How can a small protein grip a surface where greasy side chains, aromatic rings and exposed backbone lie among charges of both signs? Burying the nonpolar parts is favorable, but polar groups stripped of water need new partners. Here the surface belongs to an amino acid transporter from Actinomycetes, possibly just one domain of it, and the binder is a 70-residue, three-helix minibinder. Nothing below was measured: all structures and effects are computed predictions.

Target sequence: MTVRPDAGRTTVTRMMSRDEVLSVLALLRAAGTDVVIAGGWGVDALLGEETREHRDLDLLHVREQEPAVVAALESAGYTETLDRRPVRFVLSHPSGPEIDLHPLEFAADGSAVQSSFDPAEPFRYPAACFVTGTIGTTTVRCVSAERRTVRYS

Starting binder: MKTRFEKREEQFDVVFERIEKEMRKRGTSDERIEKLHRILWLEFQMYFMNNEEKDPSYEEILDWMEDLIQ

Predicted complex (target, then binder):
């Protein structure tokens, strides 16, 4: 006797759990790719504590590694569901979790740029904003909130 | 005249001031508030500078910040 799940799935959104975050990071490491955590999981990594449930995982990836990043995530069941290029795009798992991918172009000094919707004003990341944090007991790379203003540079 | 980035920085600062006051009232430490300020600013740049051609309203930014920090 099997129950047919024909309606209830669309009203319950599965979250991007800590275990899934760590599984994704391990998968990407095994694929030889480098990522930095941003967004809500990035806040939690900087604080060393989980402040809320998160539906998505925001990752900054090396632009040249993007085909390998996408292939690894597809092997885990993720497929693209939103295209906001050149700025970002989203891969989603049918169980609910989402991964927002943000391609970065790194310079030799460790700083990076991300394309924006205004090509004259790209997002800039100083090298110092790429730091380490923790999720659970695991050390991860994450983004600090360095301001672009003169006050902090 | 102010650049687009300078205008968006001012919008962020106005809304964050309200959030900061509420966090201090609840006893949130200065260190945590400073960390959240830095994170929210980076996400604000990515979200509101890339996704919106129009200036976001005070309430849109406030709702977004509250969602991030609960």
């Amino acid at each position: 006797m099997t129950v047919r799940p024909d309606a209830g799935r669309t009203t319950v959104t599965r979250m991007m759990s800590r275990d899934e975050v760590l599984s994704v990071l391990a998968l990407l490491r095994a694929a030889g790719t480098d990522v930095v955590i941003a967004g809500g999981w990035g806040v939690d990594a900087l604080l060393g504590e989980e402040t809320r449930e998160h539906r998505d995982l925001d990752l900054l990836h090396v632009r040249e590694q993007e085909p390998a990043v996408v292939a690894a995530l597809e092997s885990a069941g993720y497929t693209e569901t939103l295209d906001r290029r050149p700025v970002r795009f989203v891969l989603s798992h049918p169980s609910g979790p989402e991964i927002d991918l943000h391609p970065l172009e790194f310079a030799a000094d460790g700083s990076a740029v991300q394309s924006s919707f205004d090509p004259a004003e790209p997002f800039r990341y100083p090298a110092a904003c790429f730091v380490t944090g923790t999720i659970g007991t695991t050390t991860v790379r994450c983004v600090s909130a360095e301001r672009r203003t003169v006050r902090y540079s | 005249m102010k650049t687009r980035f300078e205008k968006r920085e001012e919008q962020f600062d106005v809304v964050f001031e309200r959030i900061e006051k509420e966090m201090r009232k609840r006893g949130t430490s200065d260190e945590r508030i400073e960390k959240l300020h830095r994170i929210l600013w980076l996400e604000f740049q990515m979200y509101f500078m890339n996704n919106e051609e129009k200036d976001p309203s005070y309430e849109e930014i406030l709702d977004w910040m509250e969602d991030l920090i609960q």

Each candidate carries substitutions in the binder and is compared with the parent, the best design up to that point.

Q: What does L42Y, in the binder's second helix, do to the starting design?

A: It is expected to reduce affinity, and the parent stays. Leu42 rests against target Val143 and Ala145, whereas the tyrosine candidate cannot be placed reliably on the target. A large ring tipped with a hydroxyl may fit this nonpolar patch poorly.

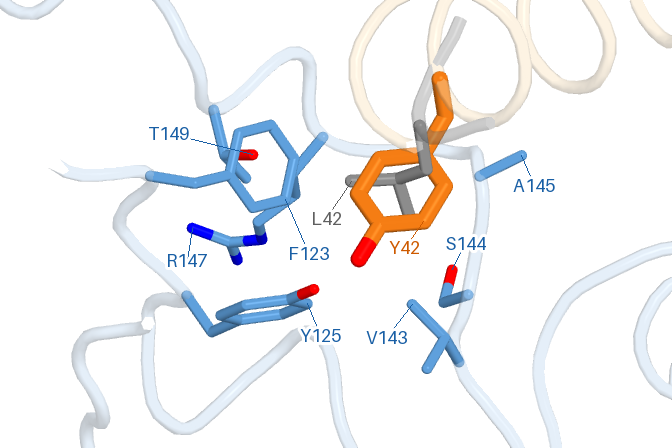
L42Y near target Phe123, Val143 and Ala145, with the old side chain gray, the new one orange and target residues blue. Dashes in these pictures mark polar contacts in a single prediction; the text counts only contacts that most of the models share.

Q: What about M46R, one turn along the same helix?

A: The modelled interaction gets much stronger, and this candidate becomes the parent. Met46 simply lies against target His102. Arg46 hydrogen-bonds to target His102 and Tyr125 and contacts the Phe123 and Tyr125 rings. Arginine probably suits this spot because it combines a long stem with a flat, hydrogen-donating tip. The binder also shifts: its Arg32 and Arg38 gain hydrogen bonds to the target backbone, while its Glu9 loses a salt bridge to target Arg147.

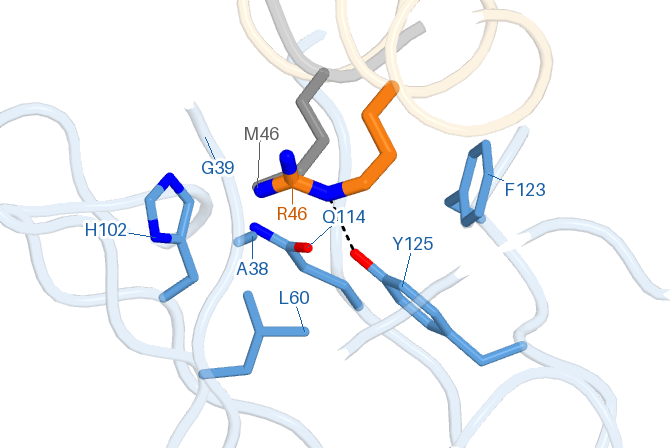
M46R with target His102, Phe123 and Tyr125.

Q: How does L42A fare?

A: This candidate is predicted to bind far more weakly and is dropped. The parent's Leu42 nestles among target Cys129, Val143, Ser144 and Ala145. Ala42 meets target Arg147 instead, in a shifted pose that also brings binder Arg46 close to that like charge. Taken with the tyrosine result, this suggests that the patch needs a medium-sized hydrophobic side chain.

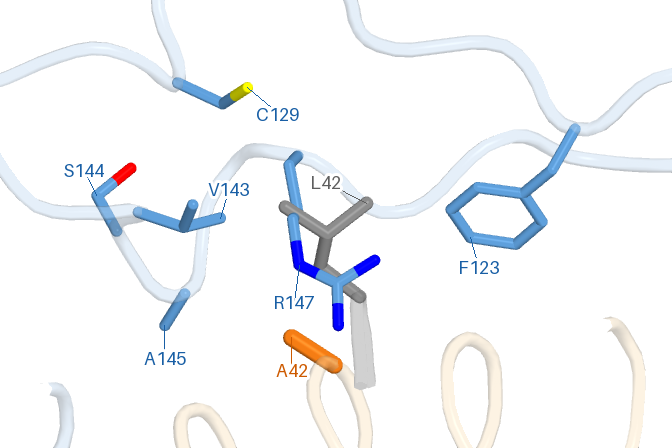
L42A with target Cys129, Val143, Ala145 and Arg147.

Q: What follows when R46I is combined with L68Q, in the third helix?

A: A large drop in affinity is expected, so neither is kept. No dependable arrangement of the complex emerges. Isoleucine cannot reproduce the hydrogen bonds of Arg46, and glutamine puts a polar amide where Leu68 covers target Gly39, Gly40 and Val43. Either change could be responsible.

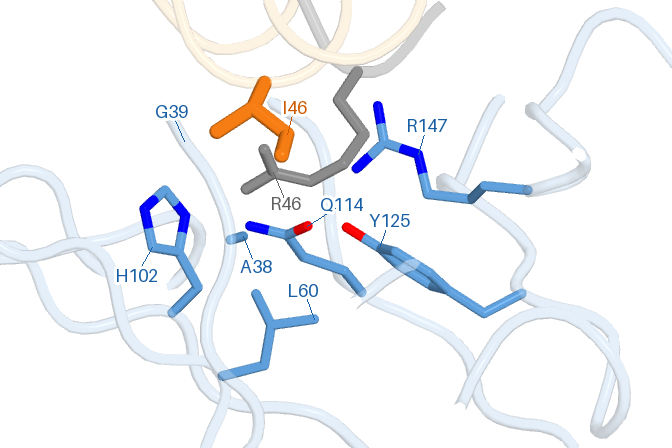
R46I with target His102, Gln114 and Tyr125.

Q: Does I39L, an exchange of isomers in the second helix, matter?

A: The modelled interaction gets weaker, and Ile39 stays. Isoleucine touches target Val43, Leu46 and Leu47, but leucine misses Leu47. Binder Arg32 and Lys35 also lose their hydrogen bonds to the backbone there. The position of the side-chain branch seems to matter on this hydrophobic stretch of target helix.

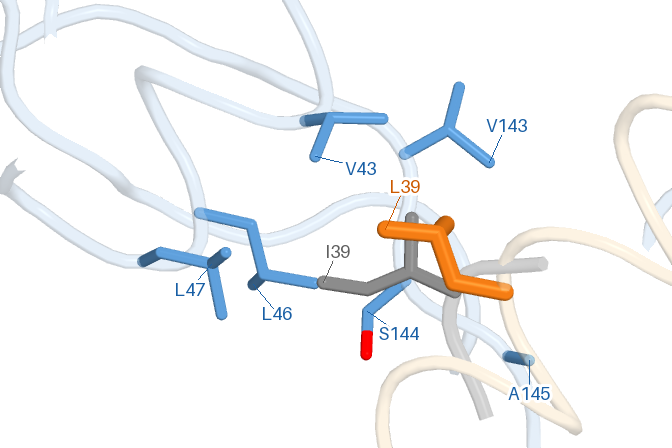
I39L with target Val43, Leu46 and Leu47.

Q: What is the effect of N50I, near the end of the second helix?

A: Predicted affinity is about the same, and the parent is retained. Asn50 lies against target Arg88; isoleucine keeps that contact and adds target His102. A nonpolar side chain appears tolerable here, without clear benefit.

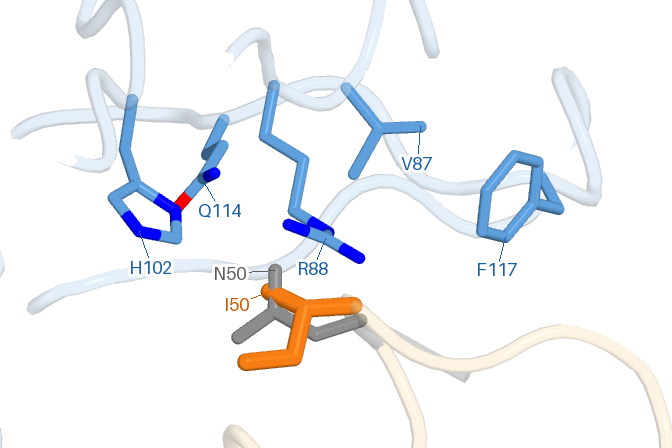
N50I with target Arg88 and His102.

Q: How do R38P and M49A, both in the second helix, perform together?

A: The pair is expected to enhance affinity, and both enter the parent. Like Arg38, Pro38 contacts target Ala145 and Arg147 and forms a backbone hydrogen bond with Ala145, which proline can do through its carbonyl. Ala49 keeps methionine's contact with target Phe123 but gives up Gln114 and Ser116, while binder Asn50 gains a hydrogen bond to target Gln114. Removing a positive charge beside Arg147 may help, as may making room near Gln114, but the effects cannot be separated.

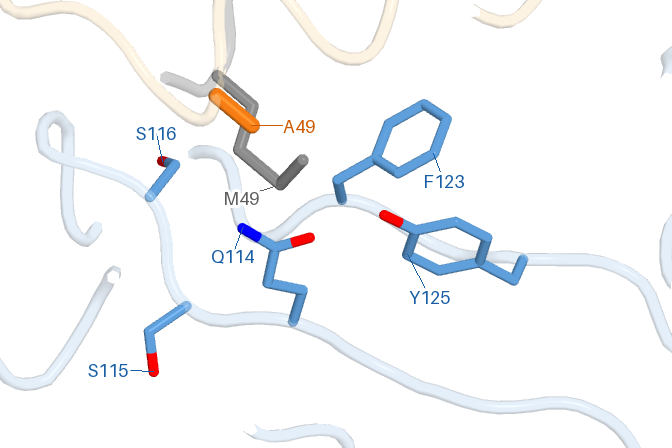
M49A with target Gln114, Ser116 and Phe123.

Q: What happens with Q70L, at the binder's C-terminus?

A: The candidate is predicted to bind more tightly and becomes the parent. Glutamine and leucine both merely graze target Arg52. Elsewhere, binder Asn50 gains contact with target Arg88 and binder Arg32 loses contact with target Glu49. These changes do not clearly explain the gain.

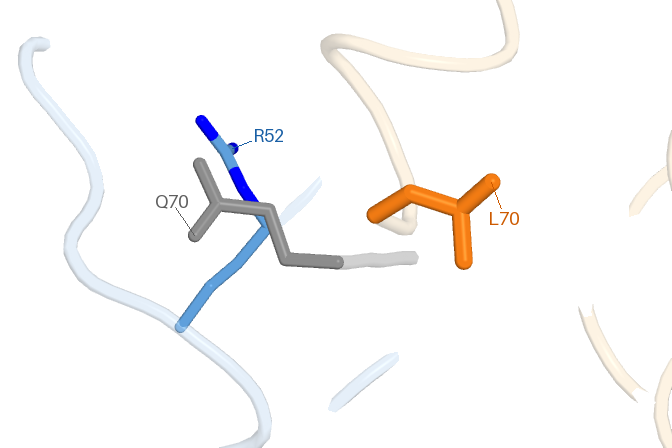
Q70L with target Arg52.

Q: And Y47L, in the second helix?

A: Affinity is expected to fall, so Tyr47 remains. Neither side chain touches the target consistently, although binder Arg46 loses contact with target Ala38. The tyrosine may support its neighbor or the binder's fold.

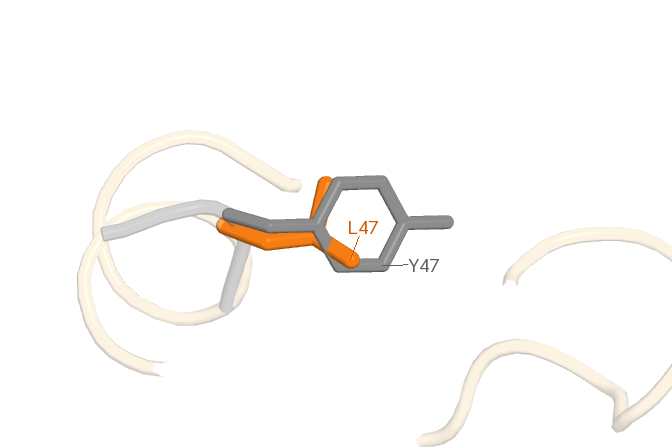
Y47L, with no target residue close enough to draw.

Q: What does D67S do in the third helix?

A: The modelled interaction is essentially unchanged, and the parent stands. Both residues make a hydrogen bond to target Arg52 that involves the backbone, which may be why the acidic side chain is dispensable.

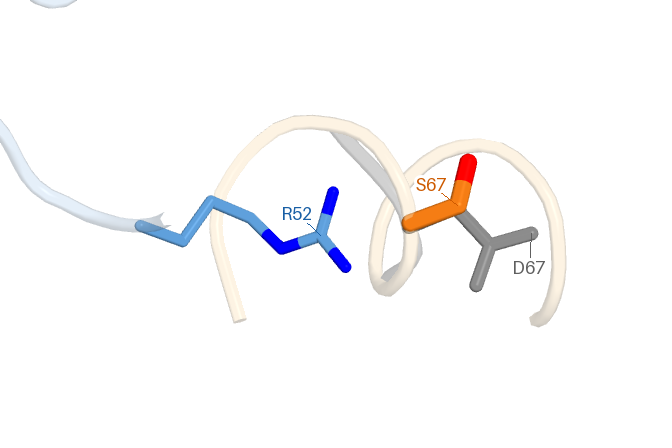
D67S with target Arg52.

Q: How does N50D compare with the parent?

A: It is predicted to bind more weakly and is set aside. Asp50 preserves asparagine's hydrogen bonds to target Arg88 and Gln114 and adds one to His102, so lost contacts are not the explanation. Since uncharged isoleucine is tolerated in an earlier parent, the cost may lie in stripping water from a carboxylate.

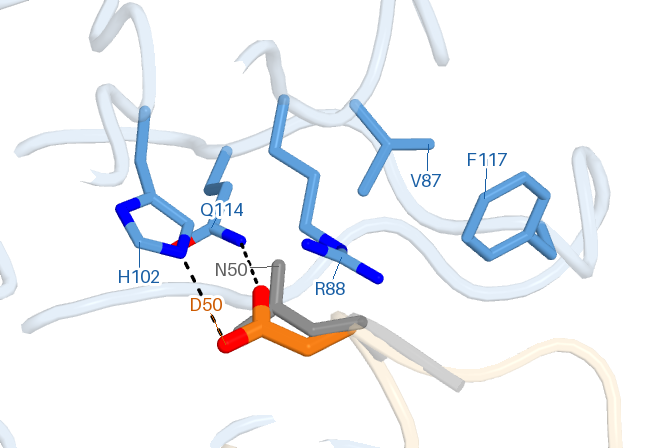
N50D with target Arg88, His102 and Gln114.

Q: What comes of H37N in the second helix plus I61V in the third?

A: The modelled interaction weakens, and both are discarded. His37 has no lasting target contact, Asn37 only brushes target Arg148, and neither residue at binder position 61 engages the target. Binder Glu9 and Asp13 even gain salt bridges to Arg148. The contacts do not account for the loss, which cannot be assigned to either substitution.

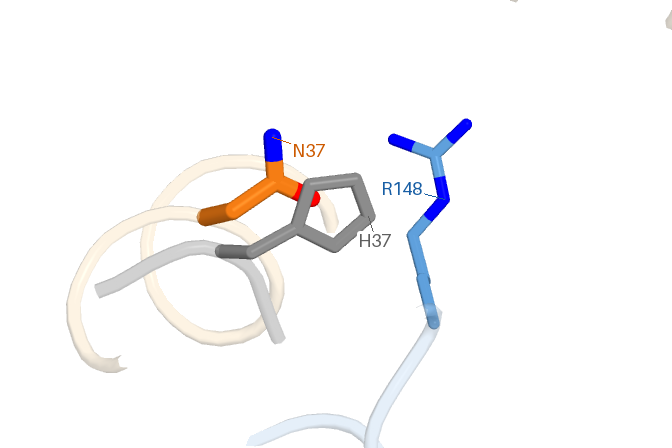
H37N with target Arg148.

Q: What does R26H, in the first helix, change?

A: Expected affinity hardly moves, and Arg26 is kept. Neither residue makes a persistent contact with the target, consistent with a position outside the interface.

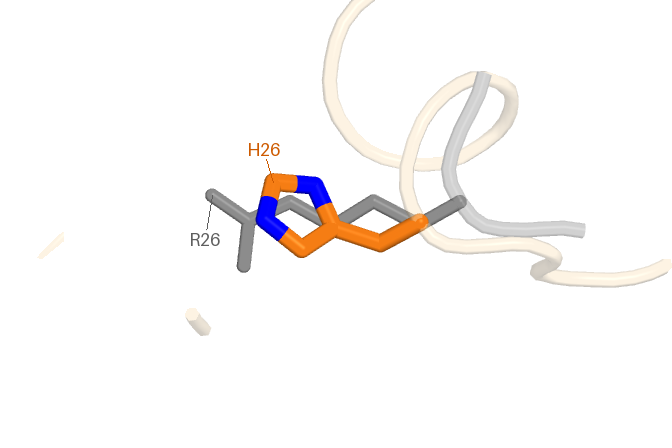
R26H, with no target residue within drawing range.

Q: What is the result of I69V, in the third helix?

A: This candidate is predicted to bind about as tightly as the parent, which stays. Ile69 sits against target Val43, while the shorter valine only skims Val43 and Arg52. Close packing here seems to contribute little.

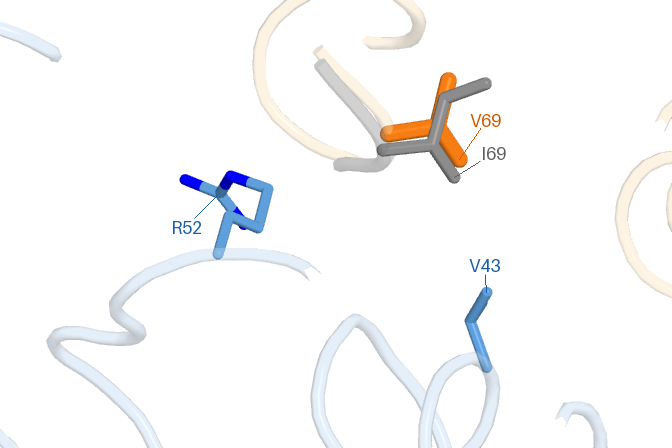
I69V with target Val43 and Arg52.

Q: How does R4H in the first helix fare alongside E43Q in the second?

A: The pair is expected to reduce affinity sharply and is not carried forward. His4, like Arg4, has only glancing contact with target Glu121, and Gln43 keeps glutamate's hydrogen bond to the backbone of target Gly39. A carboxylate may accept that bond better than an amide does, but the contacts show no clear cause and neither substitution is tested alone.

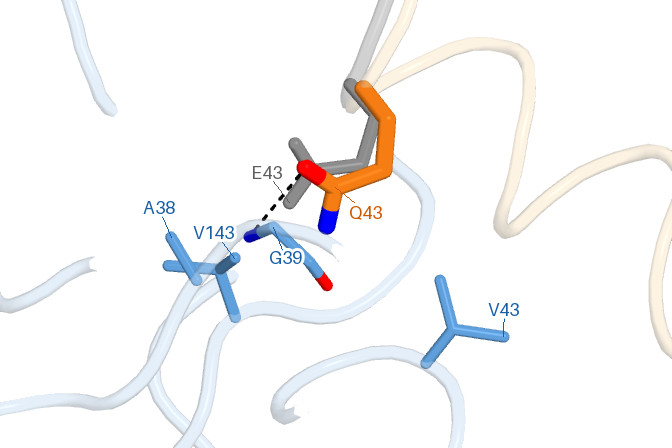
E43Q with target Ala38, Gly39 and Val43.

Q: What about K54P, in the loop after the second helix?

A: The modelled interaction gets neither stronger nor weaker to any clear degree, so the parent continues. Lys54 lightly touches target Phe117 and Asp118, and proline gives up these apparently marginal contacts.

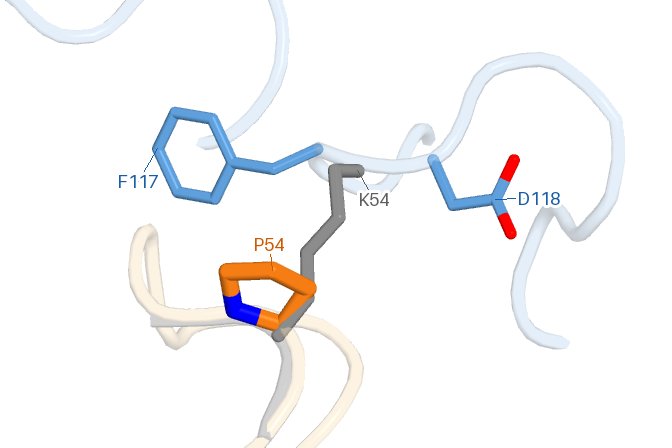
K54P with target Phe117 and Asp118.

Q: What happens when E34S accompanies R46L in the second helix?

A: Weaker binding is predicted, and the parent is unchanged. Ser34 hydrogen-bonds to target Arg147 but cannot form glutamate's salt bridge. Leu46 still lies on target Phe123 and Tyr125, but lacks arginine's hydrogen bonds to His102 and Tyr125 and its contact with Ala38. Both substitutions remove polar interactions, so either or both may contribute.

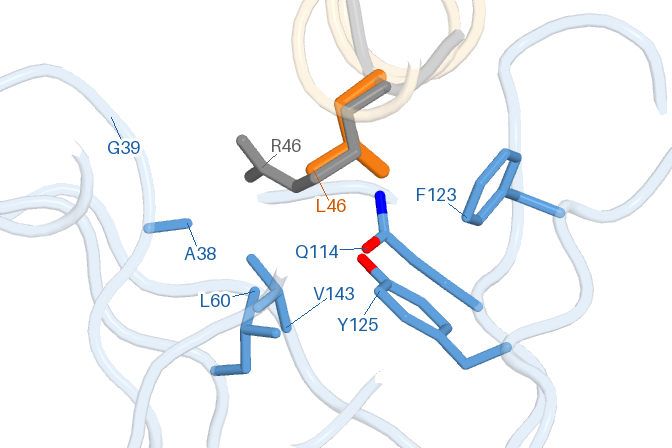
R46L with target Ala38, Phe123 and Tyr125.

Q: What does R4K do in the first helix?

A: Predicted affinity stays level, and Arg4 is retained. Lysine forms a salt bridge with target Glu121, which arginine scarcely reaches. Competition from water may leave such an ion pair with little net value.

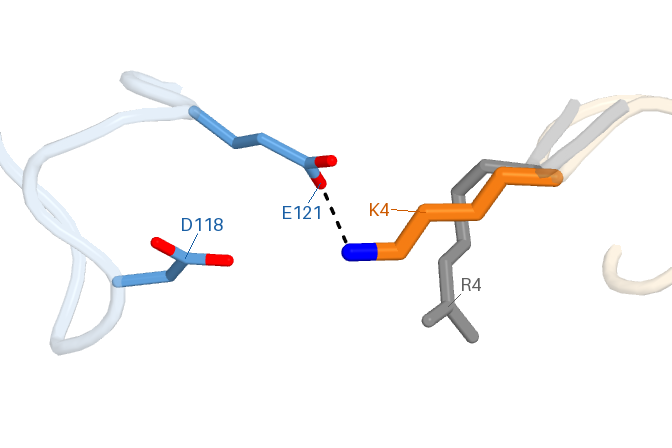
R4K with target Asp118 and Glu121.

The best design overall carries M46R, R38P, M49A and Q70L. It is predicted to bind far more tightly than the starting design, with a confidently modelled interface.

Final binder: MKTRFEKREEQFDVVFERIEKEMRKRGTSDERIEKLHPILWLEFQRYFANNEEKDPSYEEILDWMEDLIL

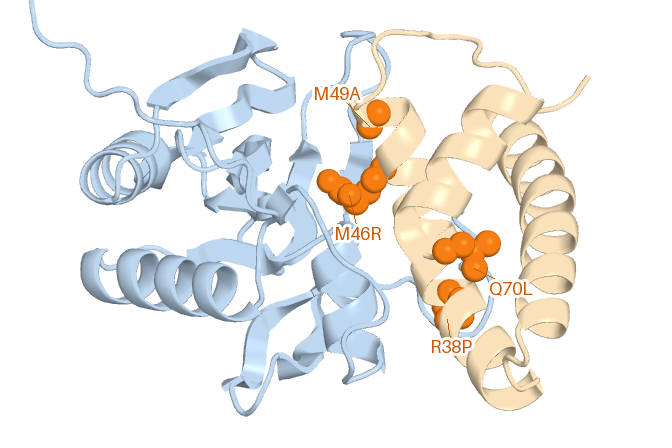
The final complex, with the target pale blue, the binder pale orange and side chains that differ from the start as orange spheres.

The predictions favor an interface carried by the binder's second helix. Position 46 does best with arginine, which lies against target Phe123 and Tyr125 and hydrogen-bonds to His102 and Tyr125. Position 42 favors leucine, over both alanine and tyrosine, for the patch around target Val143 and Ala145. Position 39 prefers isoleucine against target Val43 and Leu46.

Around this core, the models favor binder Pro38 and Ala49 as a pair, an uncharged residue at 50, Tyr47 and Leu70. Binder Glu34 opposite target Arg147, and binder Glu43 and Leu68 by target Gly39, are prudent to keep, though each is changed only alongside another substitution. Binder positions 26, 54, 67 and 69 tolerate the replacements tried, and position 4 accepts lysine. The predictions argue against resizing Leu42, replacing Arg46 with a purely nonpolar side chain, placing a carboxylate at 50, or assuming that an extra hydrogen bond or salt bridge means a better design.